Antibody mutations at an interface with sulfite reductase

The target was sulfite reductase, beta subunit: MFRHVVLFRVRDDVADPDVSAALASLQAVGECPGILSWDIALSLDTRKGRMIVEDGTFVDRAAFDEWRVSDAHRAVGERMARISDWWVGDWERT

The starting antibody Fv, numbered sequentially along its heavy (H:) and light (L:) chains, was: VH: QVQLVQSGAEVKKPGASVKVSCKASGYTFTSADINWVRQAPGQGLEWMGEILTVVNIPYYDEKFQGRVTMTRDTSISTAYMELSRLRSDDTAVYYCARGPLSPEDQFEYWGQGTTVTVSS VL: DIQMTQSPSFLSASVGDRVTITCRASQSVFDSLAWYQQKPEKAPKRLIYKASNLDSGVPSRFSGSGSGTEFTLTISSLQPEDFATYYCQQQSFSTATFGQGTKLEIK

Computed backbone of the complex, before any changes:
Amino acid sequence: MFRHVVLFRVRDDVADPDVSAALASLQAVGECPGILSWDIALSLDTRKGRMIVEDGTFVDRAAFDEWRVSDAHRAVGERMARISDWWVGDWERT
Amino acid sequence: QVQLVQSGAEVKKPGASVKVSCKASGYTFTSADINWVRQAPGQGLEWMGEILTVVNIPYYDEKFQGRVTMTRDTSISTAYMELSRLRSDDTAVYYCARGPLSPEDQFEYWGQGTTVTVSS
Amino acid sequence: DIQMTQSPSFLSASVGDRVTITCRASQSVFDSLAWYQQKPEKAPKRLIYKASNLDSGVPSRFSGSGSGTEFTLTISSLQPEDFATYYCQQQSFSTATFGQGTKLEIK
């Protein structure tokens, strides 16, 4: 299995409707056959600002590589870049 | 040869609705969003909204929220914009546009425009 | 929604002049701002993306600057083909509003 976790730090001046739209768009990106689980949530911890958590599990590295170059990932990723910075954690799990 | 072909001109009365179609060809329809922009006679460009074609998510300008519906049918590579409760100041040319695929991509494609006239 | 205000609405200038057009956003758009040129009866053409990046094939006399709420398009030496209407456009997560436009006319 391939684990994919992203923390998006939303810029402080981004309005809440745009954060809500971001959550919905990130949910839609996870509608892919090679994904075993897909969780999108606002972090309960706000000490470093508003954080959106993307937590995905892919069947394997090949499924992740296909998803990463998909039109859905590109379209939503570009929009996330307008409102946030992010950090990625990717690893393989047996 | 990317092409966006829109439906023909419409004449409507106040209070009616109009639905404009935009048929895309020459590229994978779900690879790009479709934007709707209008331009009233002698006026500037007015962004109305867009639809994220791959995930079927519309975004609307606040001014049109509640009057506009943007949809698409991926089986025929066609986007639609419906504007309801028309009034005379909705008279304009309505464009669909495929935006650039990335910030560095300068290829932007526009439909030919659809003239909508709202008069009594 | 984010309001975009351009200044001036009209500008009269001569070939060879340096021209500056300003765009103000009602709230920060960071660098998510584009500049478009539109000639009569033609579709708009993007000149600048992300506030300051020149599109490929656009002449180097065009430049953009700014961030946050204030942005500037500069044409360093006007050419005859530069007489057109110019629009800024913001691209937030869910909207992409245009400024009202600046018509650049021959003096």
């Amino acid at each position: 299995m391939f684990r994919h976790v992203v923390l998006f730090r939303v810029r402080d001046d981004v309005a809440d409707p745009d954060v809500s739209a971001a959550l919905a768009s990130l949910q839609a990106v996870g509608e892919c056959p090679g994904i075993l689980s897909w969780d999108i949530a606002l972090s309960l911890d706000t000490r470093k600002g508003r954080m959106i958590v993307e937590d995905g599990t892919f069947v394997d590295r090949a499924a992740f590589d296909e998803w990463r170059v998909s039109d859905a990932h590109r379209a939503v990723g570009e929009r996330m870049a307008r409102i946030s910075d992010w950090w990625v954690g990717d690893w393989e799990r047996t | 040869q990317v092409q966006l072909v829109q439906s023909g001109a419409e004449v409507k009365k106040p209070g009616a609705s109009v639905k404009v179609s935009c048929k895309a060809s020459g590229y994978t329809f779900t690879s790009a969003d479709i934007n709707w922009v209008r331009q009233a006679p002698g006026q500037g460009l007015e962004w109305m909204g867009e639809i994220l074609t791959v995930v079927n998510i519309p975004y609307y300008d606040e001014k049109f929220q509640g009057r506009v519906t943007m949809t698409r049918d991926t089986s025929i590579s066609t986007a639609y914009m419906e504007l309801s409760r028309l009034r005379s100041d909705d008279t304009a040319v309505y464009y669909c546009a495929r935006g650039p695929l990335s910030p560095e991509d300068q290829f932007e494609y526009w439909g030919q425009g659809t003239t909508v006239t709202v008069s009594s | 929604d984010i309001q975009m205000t351009q200044s001036p609405s009209f500008l009269s200038a001569s070939v060879g002049d340096r021209v500056t057009i300003t765009c103000r956003a009602s709230q920060s758009v960071f660098d998510s701002l584009a500049w478009y040129q539109q000639k009569p009866e033609k579709a708009p053409k993007r000149l600048i993306y992300k506030a300051s990046n020149l599109d490929s094939g656009v002449p180097s006399r065009f430049s953009g600057s700014g961030s946050g709420t204030e942005f500037t398009l500069t044409i360093s030496s006007l050419q005859p083909e530069d007489f057109a209407t110019y629009y800024c456009q913001q691209q937030s997560f869910s909207t992409a509003t245009f400024g009202q436009g600046t018509k650049l006319e021959i003096k």

Every structure, gain, loss and tie described here was computed rather than measured.

The first mutant was H:Ser31→Arg/L:Ser32→Tyr, and its predicted effect was neutral. H:Arg31 kept the serine's backbone hydrogen bond to target Arg74 and added a salt bridge to target Asp71, but it also brought a positive charge close to Arg74. L:Tyr32 packed against target Arg82, which the serine had only grazed. The new attractions may have been offset by charge repulsion and by packing lost elsewhere. The starting design stayed in place.

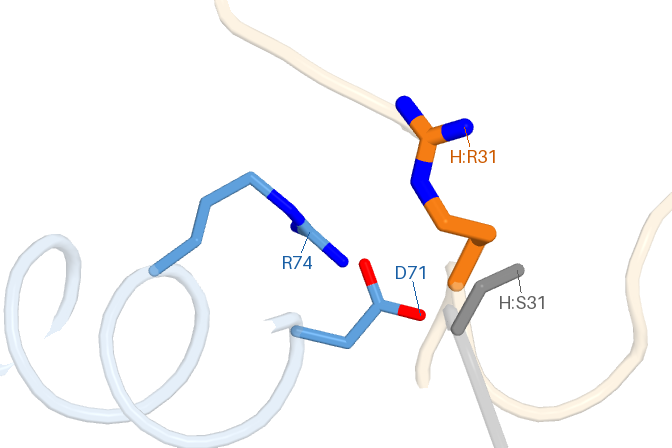
H:Ser31→Arg beside target Asp71 and Arg74, with the old side chain in gray, the new one in orange and target residues in blue. Each close-up shows one of several predicted models, with close polar atoms joined by dashes; the text goes by what most predictions agree on, which may be fewer bonds.

H:Val54→Ile, in CDR-H2, was predicted to weaken binding. The valine had rested against target Ala72. Isoleucine is only one carbon larger, so space may have been tight beside this helix, although the mutant could not be placed reliably enough to show a clash. Valine stayed.

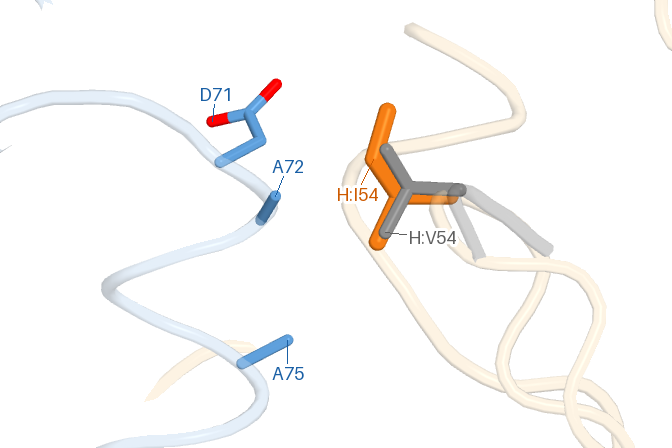
H:Val54→Ile with target Asp71, Ala72 and Ala75.

Introducing H:Val55→Trp/L:Gln91→Tyr sharply lowered the predicted affinity. The valine, in CDR-H2, had touched target Ala28, while the glutamine, in CDR-L3, had hardly reached target Arg82. Two large rings may have been more than the interface could accommodate, but there was no dependable structure to tell their effects apart. Neither was kept.

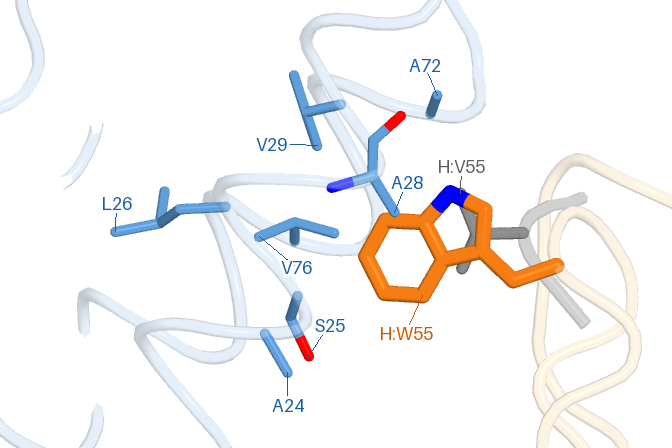
H:Val55→Trp laid onto the earlier design's pose, near target Ser25, Ala28, Ala72 and Val76.

For H:Thr30→Ser/L:Phe93→Tyr, the prediction was a setback. The threonine, in CDR-H1, had only brushed target Asp71. The phenylalanine, in CDR-L3, had nestled among target Asp18, Ala21, Ala22, Ser25, Arg79, Met80 and Ile83. Tyrosine adds a hydroxyl, which is costly to bury without a partner. That was a plausible cause, but the binding geometry was uncertain and two residues had changed. The pair was dropped.

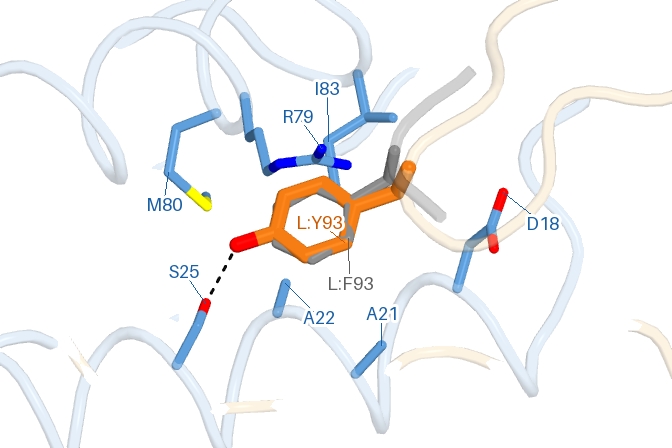
L:Phe93→Tyr among target Asp18, Ala21, Ala22, Ser25, Arg79, Met80 and Ile83.

L:Phe30→Asp/L:Phe93→Tyr weakened modelled binding and was set aside. L:Phe30, in CDR-L1, had lain against target Arg11. Aspartate could in principle pair with that arginine, but it gives up the ring's broad surface, and no trustworthy pose emerged to show such a pairing. Both mutants carrying L:Tyr93 had now lost ground, which cast suspicion on it without isolating its effect.

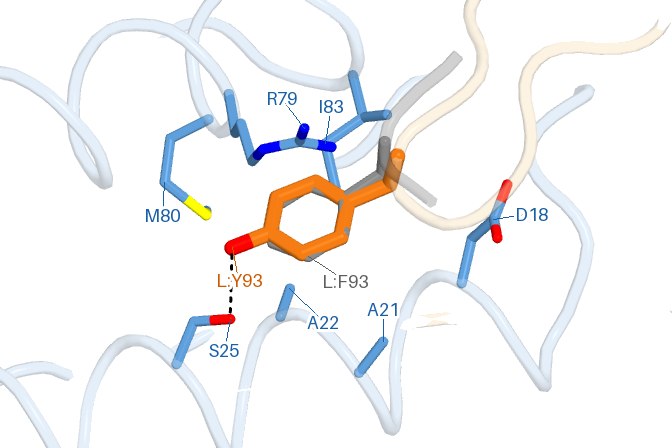
L:Phe93→Tyr with surrounding target residues, including Ala22, Met80 and Ile83.

Introducing L:Ser32→Asn/L:Gln91→Leu raised the predicted affinity. Both original residues had made only glancing contact with target Arg82, and both replacements packed against it. L:Asn32 also formed a hydrogen bond to its backbone. Arginine has a hydrocarbon stem beneath its charged tip, so a leucine alongside it and an amide at its backbone made chemical sense, although the credit belonged to the pair. Elsewhere, H:Thr30 gained a hydrogen bond to target Asp71 and L:Phe30 reached target Val14, while L:Ser28 lost its hydrogen bond to target Asp13. This became the best design so far.

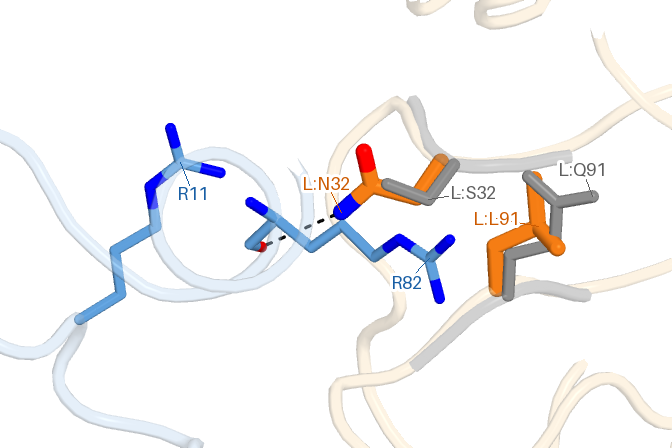
L:Ser32→Asn/L:Gln91→Leu with target Arg11 and Arg82.

The computed result for H:Val55→Leu, made on that new background, was a large improvement. Valine had contacted target Ala28, whereas leucine touched both Ala28 and Ala72, spanning two helical stretches. H:Tyr59 also picked up packing against target Arg79. Leucine's extra reach probably let it cover a small nonpolar patch that valine had left partly open. The mutation was carried forward.

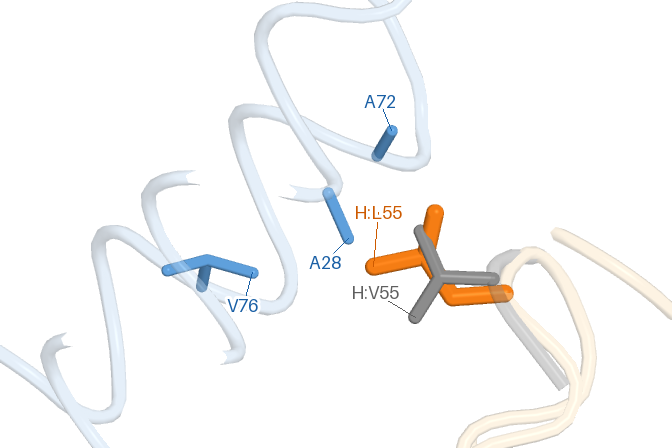
H:Val55→Leu with target Ala28, Ala72 and Val76.

H:Val54→Ala/H:Leu101→Thr was predicted to strengthen binding. By this stage H:Val54 touched target Asp71 and Ala72, and alanine kept both contacts. In CDR-H3, H:Leu101 and its replacement each just skimmed target Arg74. The gains appeared nearby: H:Thr30 packed against target Asp71, and H:Asp33 formed a salt bridge with Arg74, although it also approached the like charge of target Glu78. A smaller residue at H:54 may have let the heavy chain settle closer, consistent with the earlier isoleucine result, but the threonine could also have contributed. Both joined the best design so far.

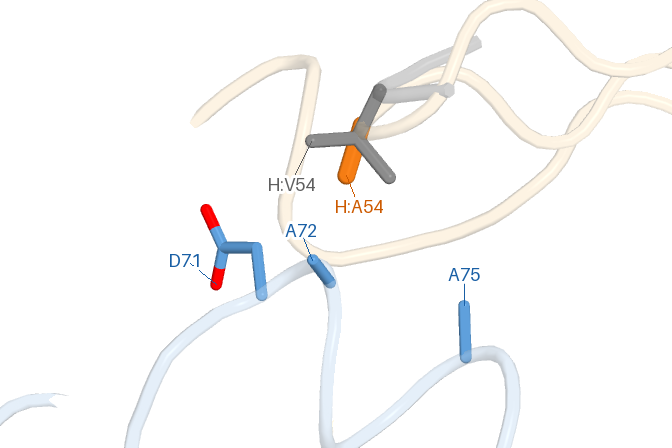
H:Val54→Ala with target Asp71, Ala72 and Ala75.

Introducing H:Glu50→Asp/H:Leu55→Lys lowered the computed affinity. The shorter acid preserved the salt bridge to target Arg79. Lysine still touched target Ala72, but traded leucine's packing against target Ala28 for hydrogen bonds to the backbone of Ala28 and Glu31. The bridge from H:Asp33 to target Arg74 disappeared too. The new bonds may not have repaid the cost of putting a charge on a nonpolar patch, or the shorter acid may have tugged the interface out of position. Neither mutation was retained.

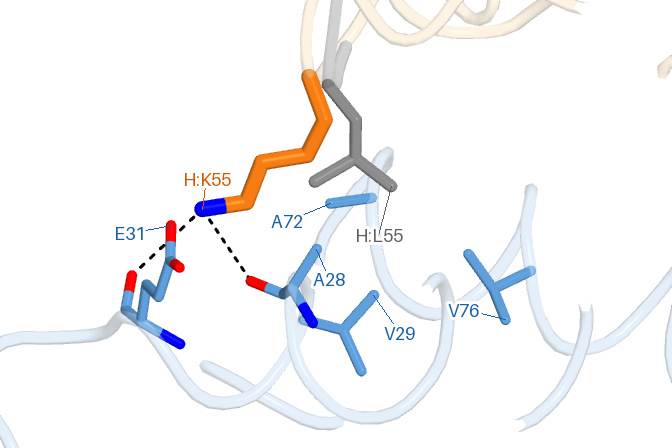
H:Leu55→Lys with target Ala28, Val29, Glu31, Ala72 and Val76.

For L:Leu91→Pro, the prediction was a large setback. Proline scarcely reached target Arg82, where leucine had packed, and the binder shifted on the target. Some contacts formed, including a salt bridge from H:Glu50 to Arg82, but H:Leu52 left target Arg79 and L:Phe30 left target Arg11 and Val14. Proline's short, rigid ring probably removed a support and may have reshaped CDR-L3. Leucine stayed.

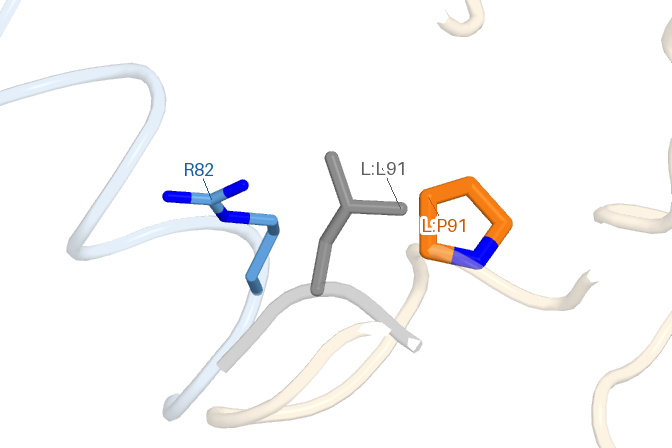
L:Leu91→Pro beside target Arg82.

L:Phe30→Tyr/L:Ser92→Asn left predicted binding about where it was. Tyrosine held on to target Arg11 but lost the contact with target Val14. Asparagine kept the backbone hydrogen bond to target Arg82 and added a bond to target Asp18, while neighbouring L:Phe93 lost its own backbone bond to Asp18. These exchanges seemed to cancel, and the best design so far was unchanged.

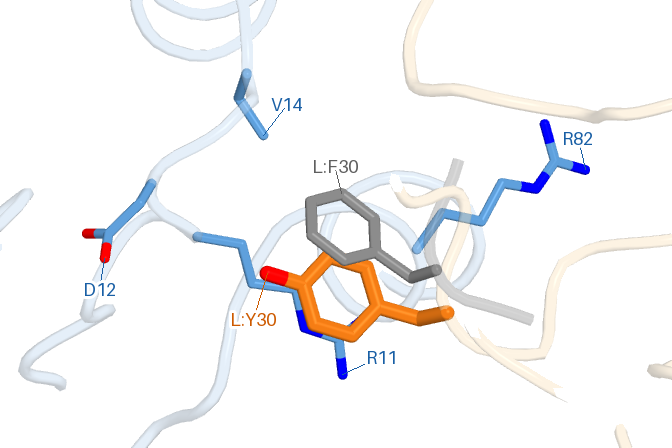
L:Phe30→Tyr with target Arg11, Asp12, Val14 and Arg82.

Introducing H:Glu50→Trp/H:Tyr59→Trp into CDR-H2 greatly reduced the expected affinity. The glutamate had formed a salt bridge with target Arg79, and the tyrosine a hydrogen bond with target Ser25. Both tryptophans lay against Arg79 instead, and H:Asp33 lost its bridge to target Arg74. Extra aromatic surface was apparently a poor substitute for these matched polar contacts, and the mutant was discarded.

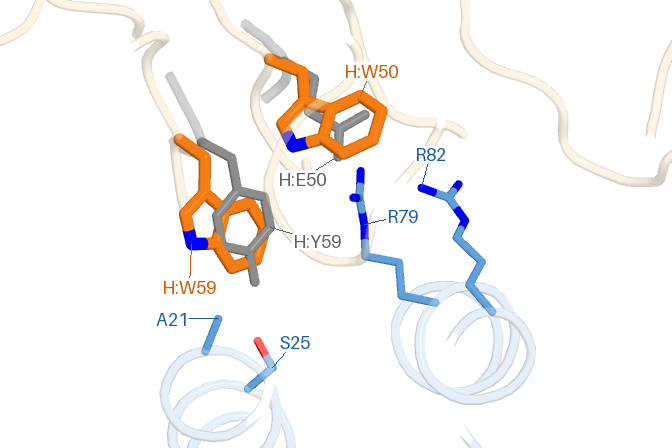
H:Glu50→Trp/H:Tyr59→Trp with target Ala21, Ser25, Arg79 and Arg82.

The modelled result for H:Leu52→Asp/L:Phe93→Asn was a large setback. The leucine had leaned on target Arg79, and the phenylalanine had filled the space between the target helices bearing Ala22 and Met80. No reliable complex was obtained. Small polar residues probably could not replace that hydrophobic packing, even with an acid offered to the arginine, but each mutation's share of the loss was unknown. Both were dropped.

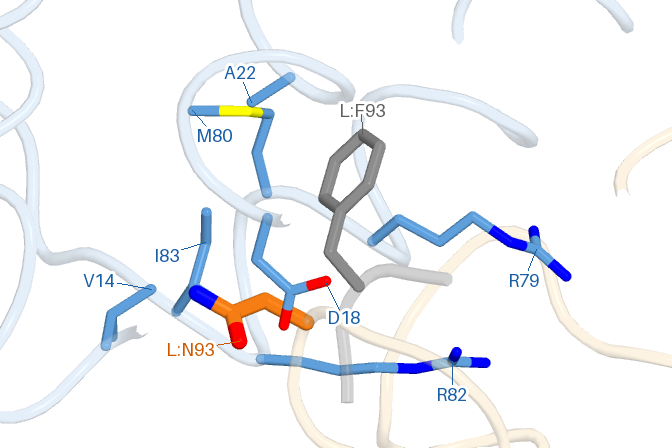
L:Phe93→Asn laid onto the earlier design's pose, near target Asp18, Ala22, Arg79, Met80 and Ile83.

L:Leu91→Ile was predicted to weaken binding and was not kept. Both isomers packed against target Arg82, and the only other difference was that H:Asp33 no longer sat near target Glu78, which should hardly have hurt. The contacts therefore did not explain the loss. Isoleucine branches closer to the backbone and may simply have fitted the loop less well.

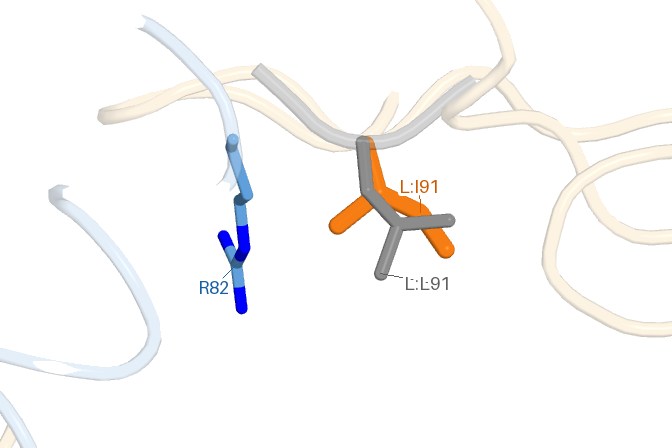
L:Leu91→Ile beside target Arg82.

Introducing H:Pro58→Lys/L:Leu91→Tyr lowered the predicted affinity. Neither residue at H:58 made lasting contact with the target, and tyrosine, like leucine, packed against target Arg82. L:Phe30 gained a contact with target Asp13, while L:Phe93 lost its backbone hydrogen bond to target Asp18. The larger ring may have nudged CDR-L3, or removing proline may have loosened CDR-H2. The pair was left out.

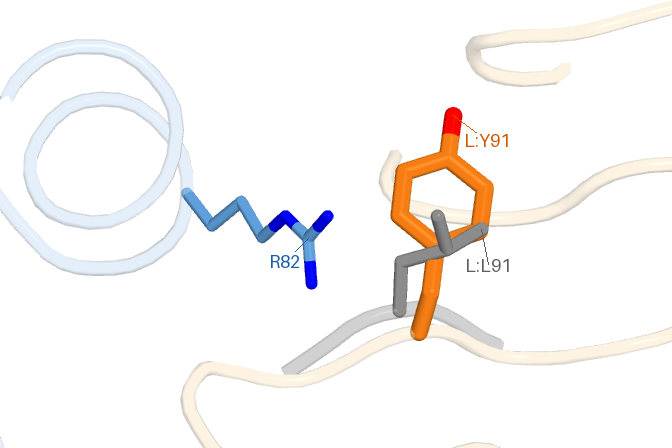
L:Leu91→Tyr beside target Arg82.

The best design overall carried H:Val54→Ala/H:Val55→Leu/H:Leu101→Thr/L:Ser32→Asn/L:Gln91→Leu. It was predicted to bind far better than the start, and its interface was modelled with confidence. Its sequence was: VH: QVQLVQSGAEVKKPGASVKVSCKASGYTFTSADINWVRQAPGQGLEWMGEILTALNIPYYDEKFQGRVTMTRDTSISTAYMELSRLRSDDTAVYYCARGPTSPEDQFEYWGQGTTVTVSS VL: DIQMTQSPSFLSASVGDRVTITCRASQSVFDNLAWYQQKPEKAPKRLIYKASNLDSGVPSRFSGSGSGTEFTLTISSLQPEDFATYYCQQLSFSTATFGQGTKLEIK

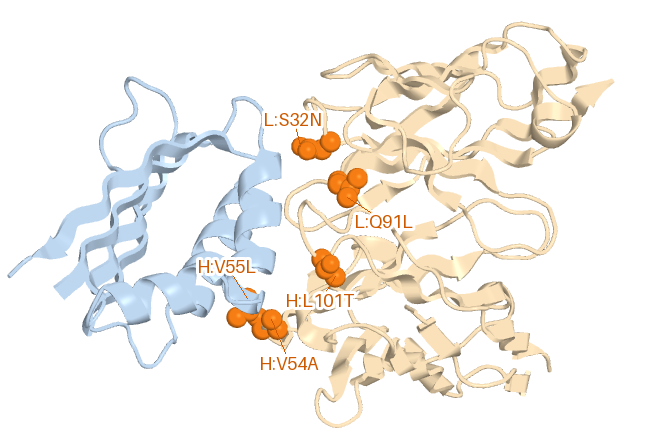
The whole final complex, with the target in pale blue, the binder in pale orange and side chains that differ from the start as orange spheres.

On the heavy chain, the predictions favored nonpolar residues sized to the target's helical surface. Leucine at H:55, spanning target Ala28 and Ala72, gave the clearest individual gain. A small residue seemed to suit H:54, although alanine was only tested together with H:Thr101. Polar contacts completed this side: H:Asp33 and H:Glu50 paired with target Arg79, H:Asp33 also reached target Arg74, and H:Thr30 and H:Tyr59 formed hydrogen bonds to target Asp71 and Ser25, respectively. H:Leu52 added packing against Arg79.

On the light chain, they favored phenylalanine at L:93 between the target's helices, an aromatic ring at L:30 against target Arg11, and the combination of L:Asn32 and L:Leu91 around target Arg82. They argued directly against isoleucine at H:54 and against proline or isoleucine at L:91. With less certainty, because the mutations came in pairs, they also argued against a bulky or charged residue at H:55, more polar residues at H:52 and L:93, tyrosine at L:91, and tryptophans in place of the polar contacts at H:50 and H:59.